Q: The target is a nucleotidyltransferase domain-containing protein from Halobaculum.

Target sequence: MGLSATQETVLDELVGRVPDGVTWCVFGSAAAALHGHDVEPSDIDVFTTEAGAERIRSVFPDAFVGTKELGVSQIDEYRMRGEEVEVVYSVSAKGNQEPLVDLADSEIGSSDGRGVPVLPVRPLVAAYRAMGKHDTAAELAEWFGIESD

Starting minibinder: SKSRKELAFERFVASMERLARRFERRRRELRERRKSPDDDREEYELDLEFEQQMFELWVEYRKALQ

The predicted pose of the binder on its target:
Amino acid sequence: MGLSATQETVLDELVGRVPDGVTWCVFGSAAAALHGHDVEPSDIDVFTTEAGAERIRSVFPDAFVGTKELGVSQIDEYRMRGEEVEVVYSVSAKGNQEPLVDLADSEIGSSDGRGVPVLPVRPLVAAYRAMGKHDTAAELAEWFGIESD
Amino acid sequence: SKSRKELAFERFVASMERLARRFERRRRELRERRKSPDDDREEYELDLEFEQQMFELWVEYRKALQ
């Protein structure tokens, strides 16, 4: 199995304590592990909105370590039960983020059975390709049987 | 006929794959144009831009599931 027991506990805490009105999604190697890939994530990557990030900071104030800025993107860093969690969001002057209140009616769905919102496998592979991580993308595509024919 | 959920998922996947190909091309062009040691920062910023647009596609997908 890819996720550690502690990482699973951290994910359960995120699901249990992040309010339903916050839209967020696990991506990166933790998402791959949630789909069943044999990988041991070093951290848990989450993306959300600016408003979602503010709510997550308010829920886990003691775990919050700090924020890194890169252009219009922000990364909030947390340490939860010794595990690193990175929450990625944009603070955009372009105004291209819509309020996630309109999505509050959606049930938080997950492919892993514990309610963790997770990026599906095909988009995850595409994301790795886009970020230049072609060896990782090919490994995932082979593991999950996603080949172009 | 395809359900609303199936159409939304297919649209999301197709959009993600198009976005990924666009960013693969932009990364390649960035590398060809910029041969300075300072180019690594621009690639990191490109990755963050990709993640933002991916999240926008995720939001649209989740809306379509309503």

A: All structures and binding outcomes here are computed predictions, not experimental measurements.

Q: The binder's Gln52, in its second helix, hydrogen-bonds to the target's Ser90. Does isoleucine in its place weaken the interaction?

A: No, the predicted interaction is essentially unaffected. Isoleucine cannot make that hydrogen bond, but the model is too uncertain of the binder's placement to show what it does instead.

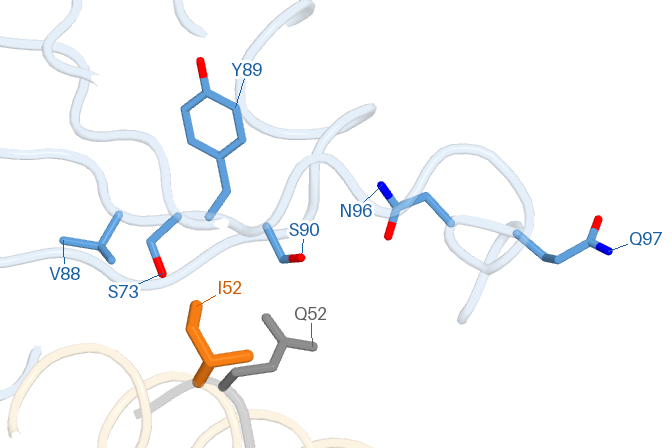
Isoleucine in place of Gln52 near the target's Tyr89 and Ser90, with the old side chain gray, the new one orange and target residues blue. Dashes in these pictures mark polar contacts in a single prediction; the text counts only contacts that most of the models share.

Q: Tyr44, in the same helix, rests on the target's Leu70. Would lysine there hurt the binder's grip?

A: No, binding is expected to hold steady. The binder moves and the lysine only grazes Leu70, so the ring seems dispensable. The starting design remains the running best.

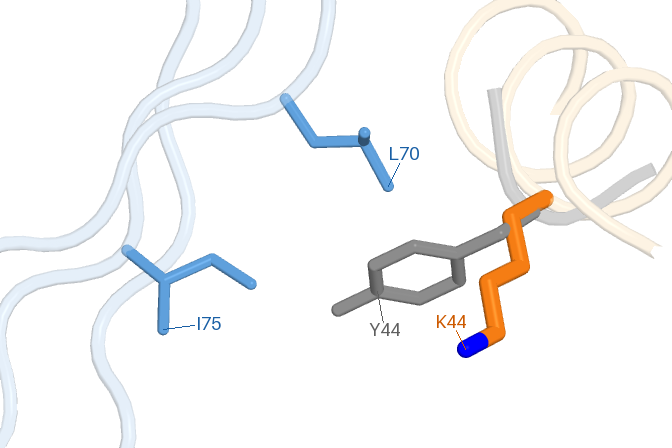
Lysine in place of Tyr44, with the target's Leu70 and Ile75.

Q: In the first helix, Glu17 forms a salt bridge with the target's Arg122, while Arg27 hydrogen-bonds to the backbone of its Ala130 and touches Met131 and Gly132. Do alanine in place of Glu17 and lysine in place of Arg27 together compromise recognition?

A: Yes, predicted recognition is compromised, and the mutant cannot be placed reliably. Alanine cannot form a salt bridge and lysine has fewer hydrogen-bonding options than arginine, so either could be responsible.

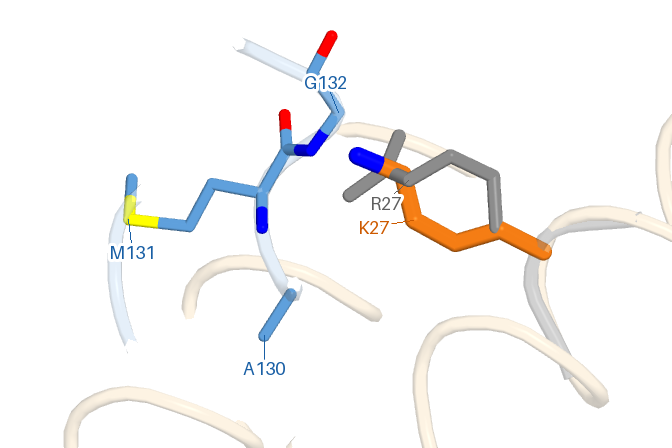
Lysine in place of Arg27, with the mutant overlaid on the earlier design's position by the target's Ala130, Met131 and Gly132.

Q: Glu45, in the second helix, has no lasting contact with the target. Does binding survive arginine there intact?

A: Yes, intact in the prediction. The binder settles differently, but arginine finds no steady partner either, which may be why reversing the charge matters little.

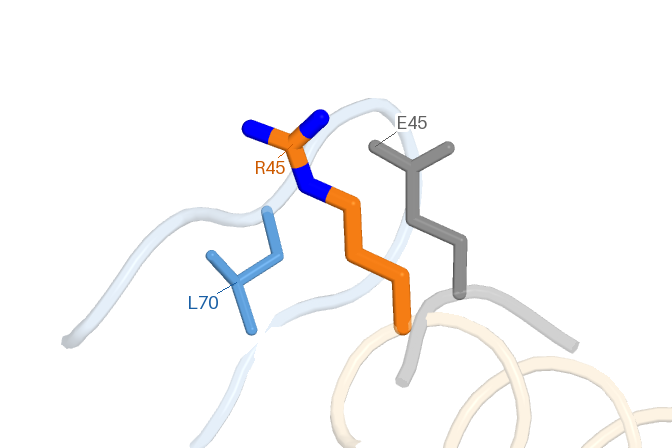
Arginine in place of Glu45, near the target's Leu70.

Q: Glu60, farther along that helix, also lacks a steady contact. Does phenylalanine in its place weaken the interaction?

A: No, the computed interaction is about the same. The ring only brushes the target's Val101, Leu103, Ala104 and Ser106, probably too lightly to help. As the binder moves, its Leu48 reaches the target's Gly71 and its Ala20 leaves Ala130.

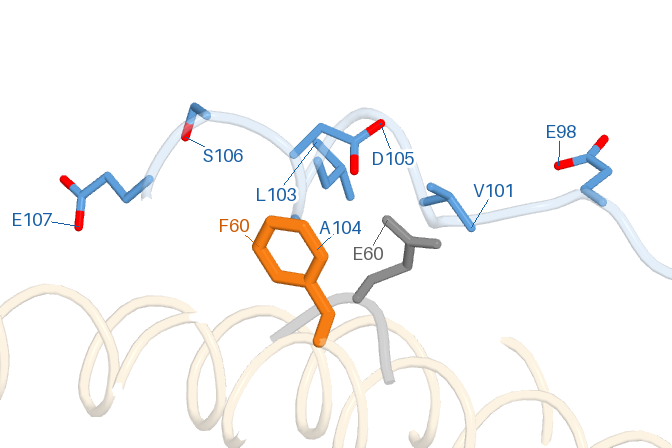
Phenylalanine in place of Glu60, with the target's Val101, Leu103, Ala104 and Ser106.

Q: Asp47, in the second helix, grazes the target's Met131. Would asparagine there hurt the grip?

A: No, predicted binding holds steady. In a shifted arrangement, both the asparagine and the binder's Glu51 lie against Met131, and its Phe9 reaches the target's Ile108. These extra contacts bring no clear benefit.

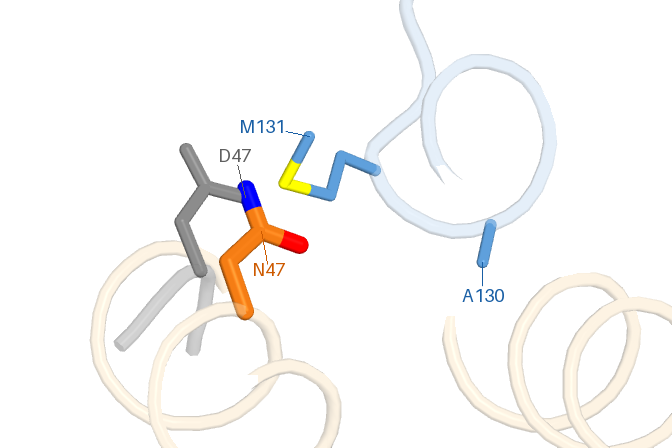
Asparagine in place of Asp47, with the target's Ala130 and Met131.

Q: Phe50, in the second helix, covers the target's Ala127, Ala130 and Met131. Does proline in its place compromise recognition?

A: No, modelled recognition is unaffected, although proline usually strains a helix. It keeps Ala130 and Met131 but loses Ala127. The binder repositions: Glu10 takes over from Glu17 in pairing with the target's Arg122, Phe9 and Ala20 gain contacts, and Tyr44 loses one. The gains may offset the losses.

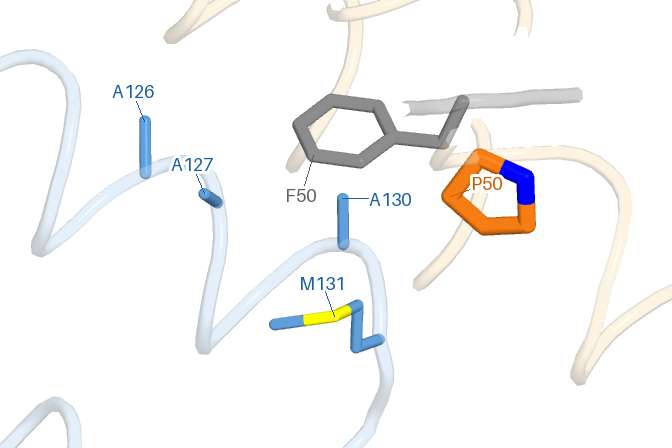
Proline in place of Phe50, with the target's Ala127, Ala130 and Met131.

Q: Met16, in the first helix, sits on the target's Pro123 and Ala126; Glu56, in the second, has no steady contact. Does binding survive phenylalanine in place of Met16 plus glutamine in place of Glu56?

A: Yes, it is predicted to stay about level. The ring additionally reaches the target's Leu119 and Ala127, while the glutamine remains unengaged. The binder shifts toward contacts with the target's Ile108 and Glu98, but its Ala20 leaves Ala130. There seems to be room for a ring, without evident reward.

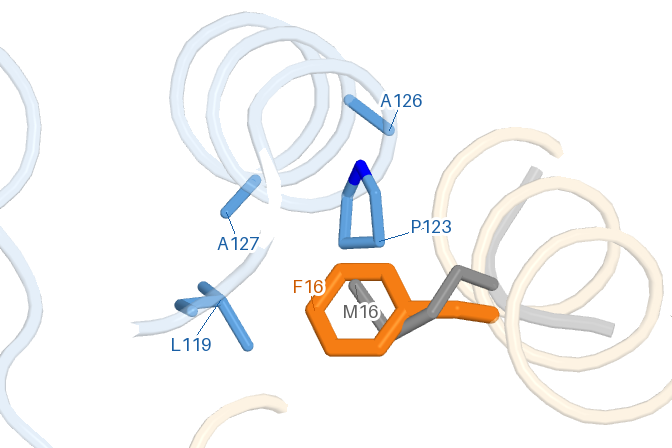
Phenylalanine in place of Met16, with the target's Leu119, Pro123, Ala126 and Ala127.

Q: Glu51, in the second helix, only skims the target's Met131. Does lysine in its place weaken the interaction?

A: No, the predicted interaction tightens, and this mutant becomes the running best. The binder reseats with Lys51 against the target's Phe27, Phe47 and Val88, and its Glu45 against Leu70. Lysine's long hydrocarbon stem probably suits this nonpolar strand-and-loop surface better than glutamate does.

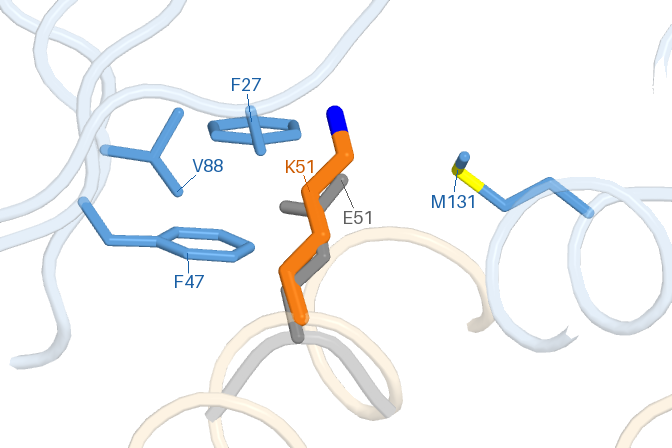
Lysine in place of Glu51, with the target's Phe27, Phe47, Val88 and Met131.

Q: In that design, Phe23 of the first helix touches the target's Ala130. Would tyrosine there hurt the grip?

A: Yes, it is expected to weaken binding. The binder moves and the ring nearly loses Ala130, though its Trp58 gains contact with the target's Leu119. The added hydroxyl may fit poorly beside a small nonpolar residue.

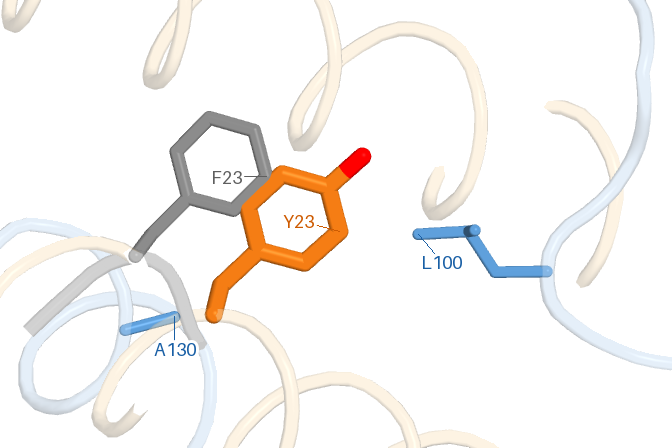
Tyrosine in place of Phe23, with the target's Ala130.

Q: Phe12, in the first helix, lies across the target's Pro120 and Pro123. Does methionine in its place compromise recognition?

A: Yes, predicted recognition suffers. Methionine keeps only Pro120, and the binder's Phe23, Glu45 and Gln52 also lose contacts. A flat ring probably spans the prolines better than a flexible chain.

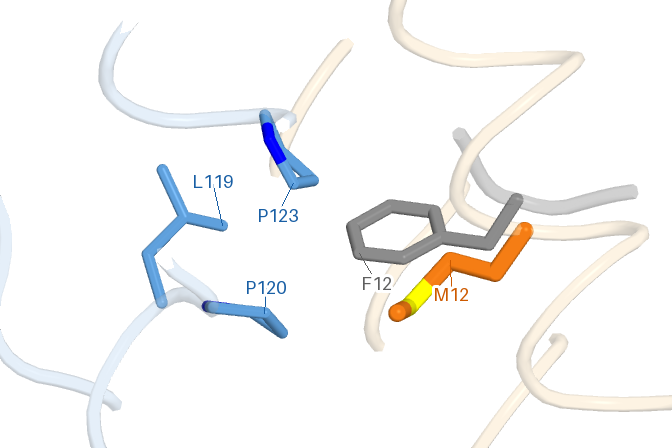
Methionine in place of Phe12, with the target's Pro120 and Pro123.

Q: Does binding survive tyrosine in place of that same Phe12, over the target's prolines?

A: Yes, and it improves in the prediction, so Tyr12 joins Lys51 in the running best. The ring still covers both prolines, and the salt bridge to the target's Arg122 passes from the binder's Glu17 to Glu10. The contacts do not reveal why the hydroxyl helps.

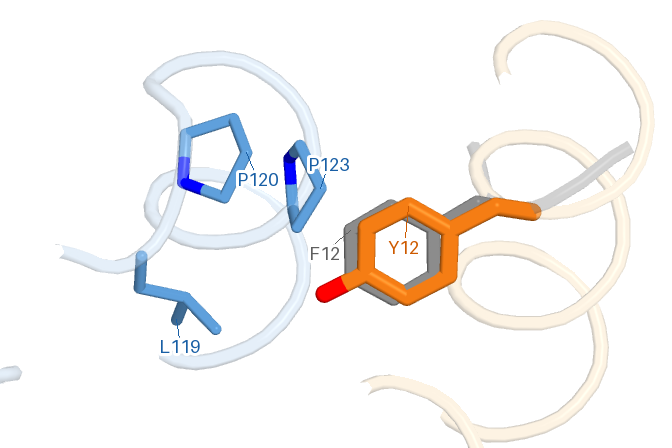
Tyrosine in place of Phe12, with the target's Pro120 and Pro123.

Q: Gln52 now rests against the target's Ser90, and its neighbor Gln53 has no steady contact. Do isoleucine in place of Gln52 and arginine in place of Gln53 weaken the interaction?

A: No, the computed interaction tightens, and both are carried forward. Ile52 meets the target's Tyr89 and Ser90, and Arg53 just reaches Glu98, while the binder's Met16 leaves Ala126 and its Glu24 leaves His134. Nonpolar packing and charge attraction could each contribute. Isoleucine alone was neutral in the starting design, but that does not settle which mutation matters here.

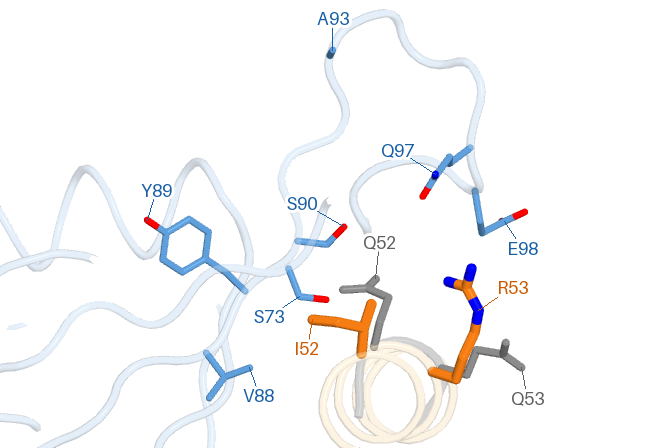
Isoleucine in place of Gln52 and arginine in place of Gln53, with the target's Tyr89, Ser90 and Glu98.

Q: Phe9, early in the first helix, leans on the target's Pro120. Would glutamate there hurt the grip?

A: Yes, predicted binding weakens sharply. Glutamate only brushes Pro120, Arg122 and Pro123, and new contacts from the binder's Glu56 and Glu60 around the target's Leu100 do not compensate. Trading a nonpolar cover on proline for a charge is the likely cost.

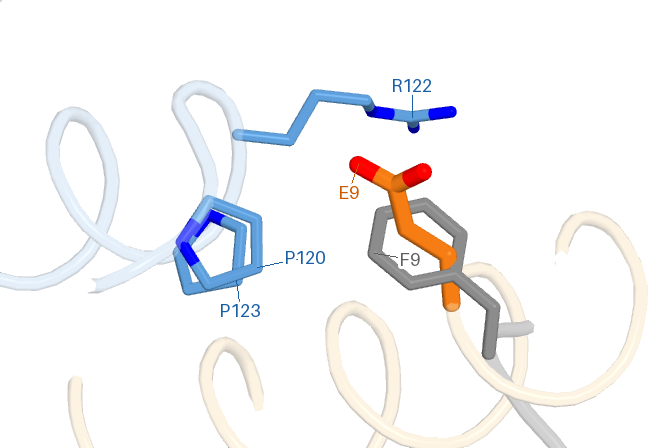
Glutamate in place of Phe9, with the target's Pro120, Arg122 and Pro123.

Q: Leu48, in the second helix, contacts the target's Leu70, Ser73 and Ile75. Does glycine in its place compromise recognition?

A: No, predicted recognition improves, giving a new running best. Glycine merely grazes Ser73, and the binder's Lys51 and Met54 lose the target's Phe47 and Ala127, respectively. However, Met16, Phe23 and Glu24 regain the target's Ala126, Ala130 and His134. Removing bulk may let the first helix seat more fully.

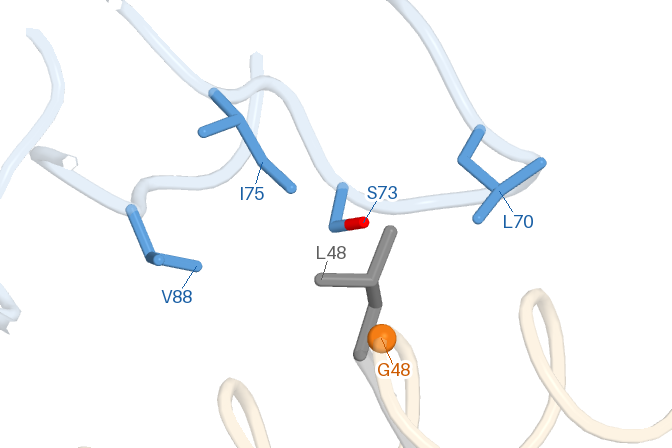
Glycine in place of Leu48, with the target's Leu70, Ser73 and Ile75.

Q: Glu56 now lies against the target's Leu100. Does binding survive glutamine there intact?

A: Yes, it is predicted to be about unchanged, and the running best keeps glutamate. Glutamine makes no lasting contact, suggesting that neither the charge nor this touch on Leu100 contributes much.

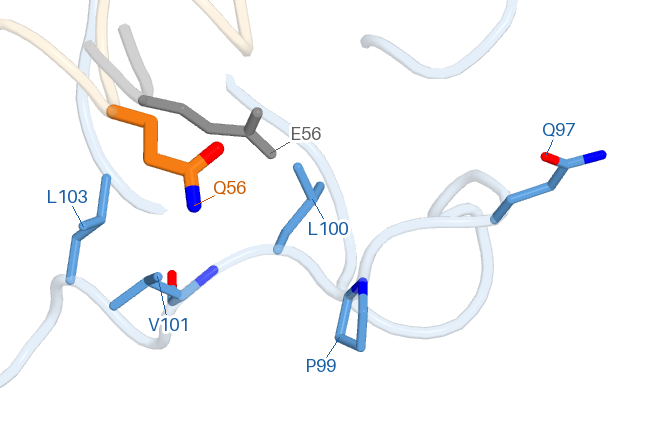
Glutamine in place of Glu56, near the target's Leu100.

Q: Trp58, in the second helix, sits among the target's Thr23, Cys25, Phe47 and Leu119. Does aspartate in its place weaken the interaction?

A: Yes, the modelled interaction is far weaker. Aspartate retains only Leu119, and the binder's Met16 and Met54 also lose contacts, though Lys51 regains the target's Phe47. A small charged group probably leaves this largely nonpolar hollow unfilled.

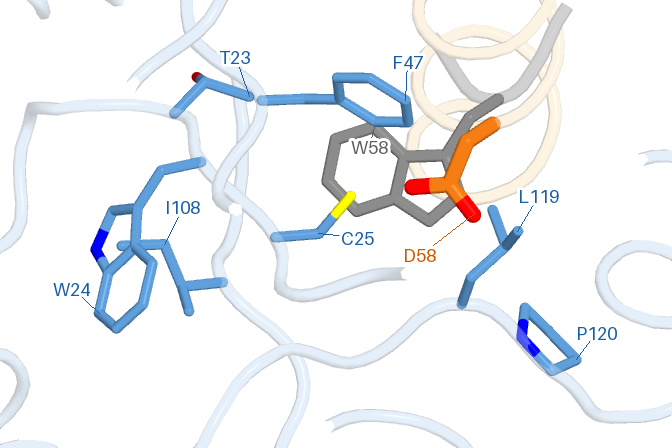
Aspartate in place of Trp58, with the target's Thr23, Cys25, Phe47 and Leu119.

Q: Tyr12 spans the target's Pro120 and Pro123. Would methionine there hurt the grip?

A: Yes, it would weaken predicted binding. Methionine again misses Pro123. Despite some new contacts elsewhere, the binder's Met16 and Ala20 come away from the target's Ala126, Ala127 and Ala130. This reinforces the inference that the position needs a ring.

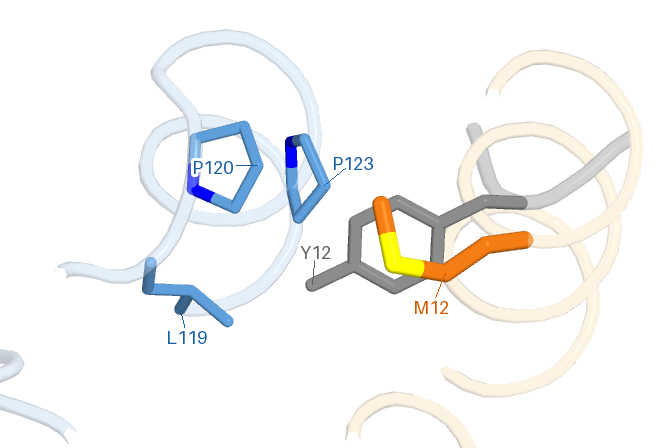
Methionine in place of Tyr12, with the target's Pro120 and Pro123.

Q: Which design is best overall?

A: The one with Tyr12, Gly48, Lys51, Ile52 and Arg53. It is predicted to bind far better than the starting design, with a confidently modelled interface.

Final sequence: SKSRKELAFERYVASMERLARRFERRRRELRERRKSPDDDREEYELDGEFKIRMFELWVEYRKALQ

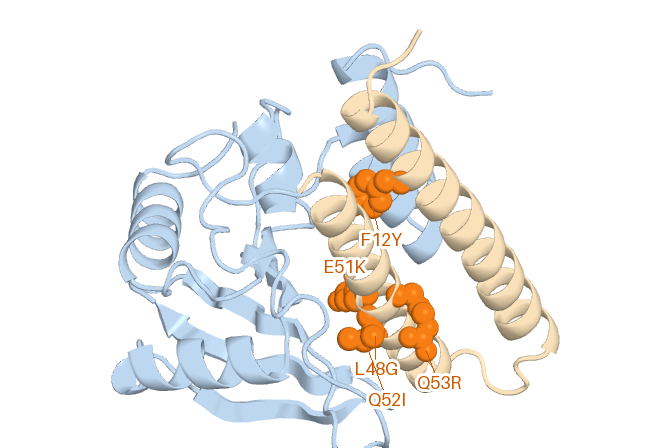
The final complex, with the target pale blue, the binder pale orange and side chains that differ from the start as orange spheres.

Q: What does this target want from a binder?

A: The predictions favor nonpolar cover from both helices. On the first, that means Phe9 on the target's Pro120, an aromatic ring at position 12, preferably tyrosine, across Pro120 and Pro123, and phenylalanine at 23 against Ala130. Polar contacts accompany these: a glutamate paired with the target's Arg122, and the binder's Arg27 bonded to the backbone of Ala130, though neither was tested alone.

On the second helix, they favor Trp58 in the hollow by the target's Cys25, Phe47 and Leu119, lysine at 51 along Phe27 and Val88, glycine over leucine at 48, and Ile52 with Arg53 as a pair. Binder positions 44, 45, 47, 50, 56 and 60 tolerate the mutations tried, without gain.

They disfavor acidic residues at 9 or 58, methionine at 12, tyrosine at 23, and giving up Glu17 and Arg27 together. Extra contacts alone do not ensure better predicted binding.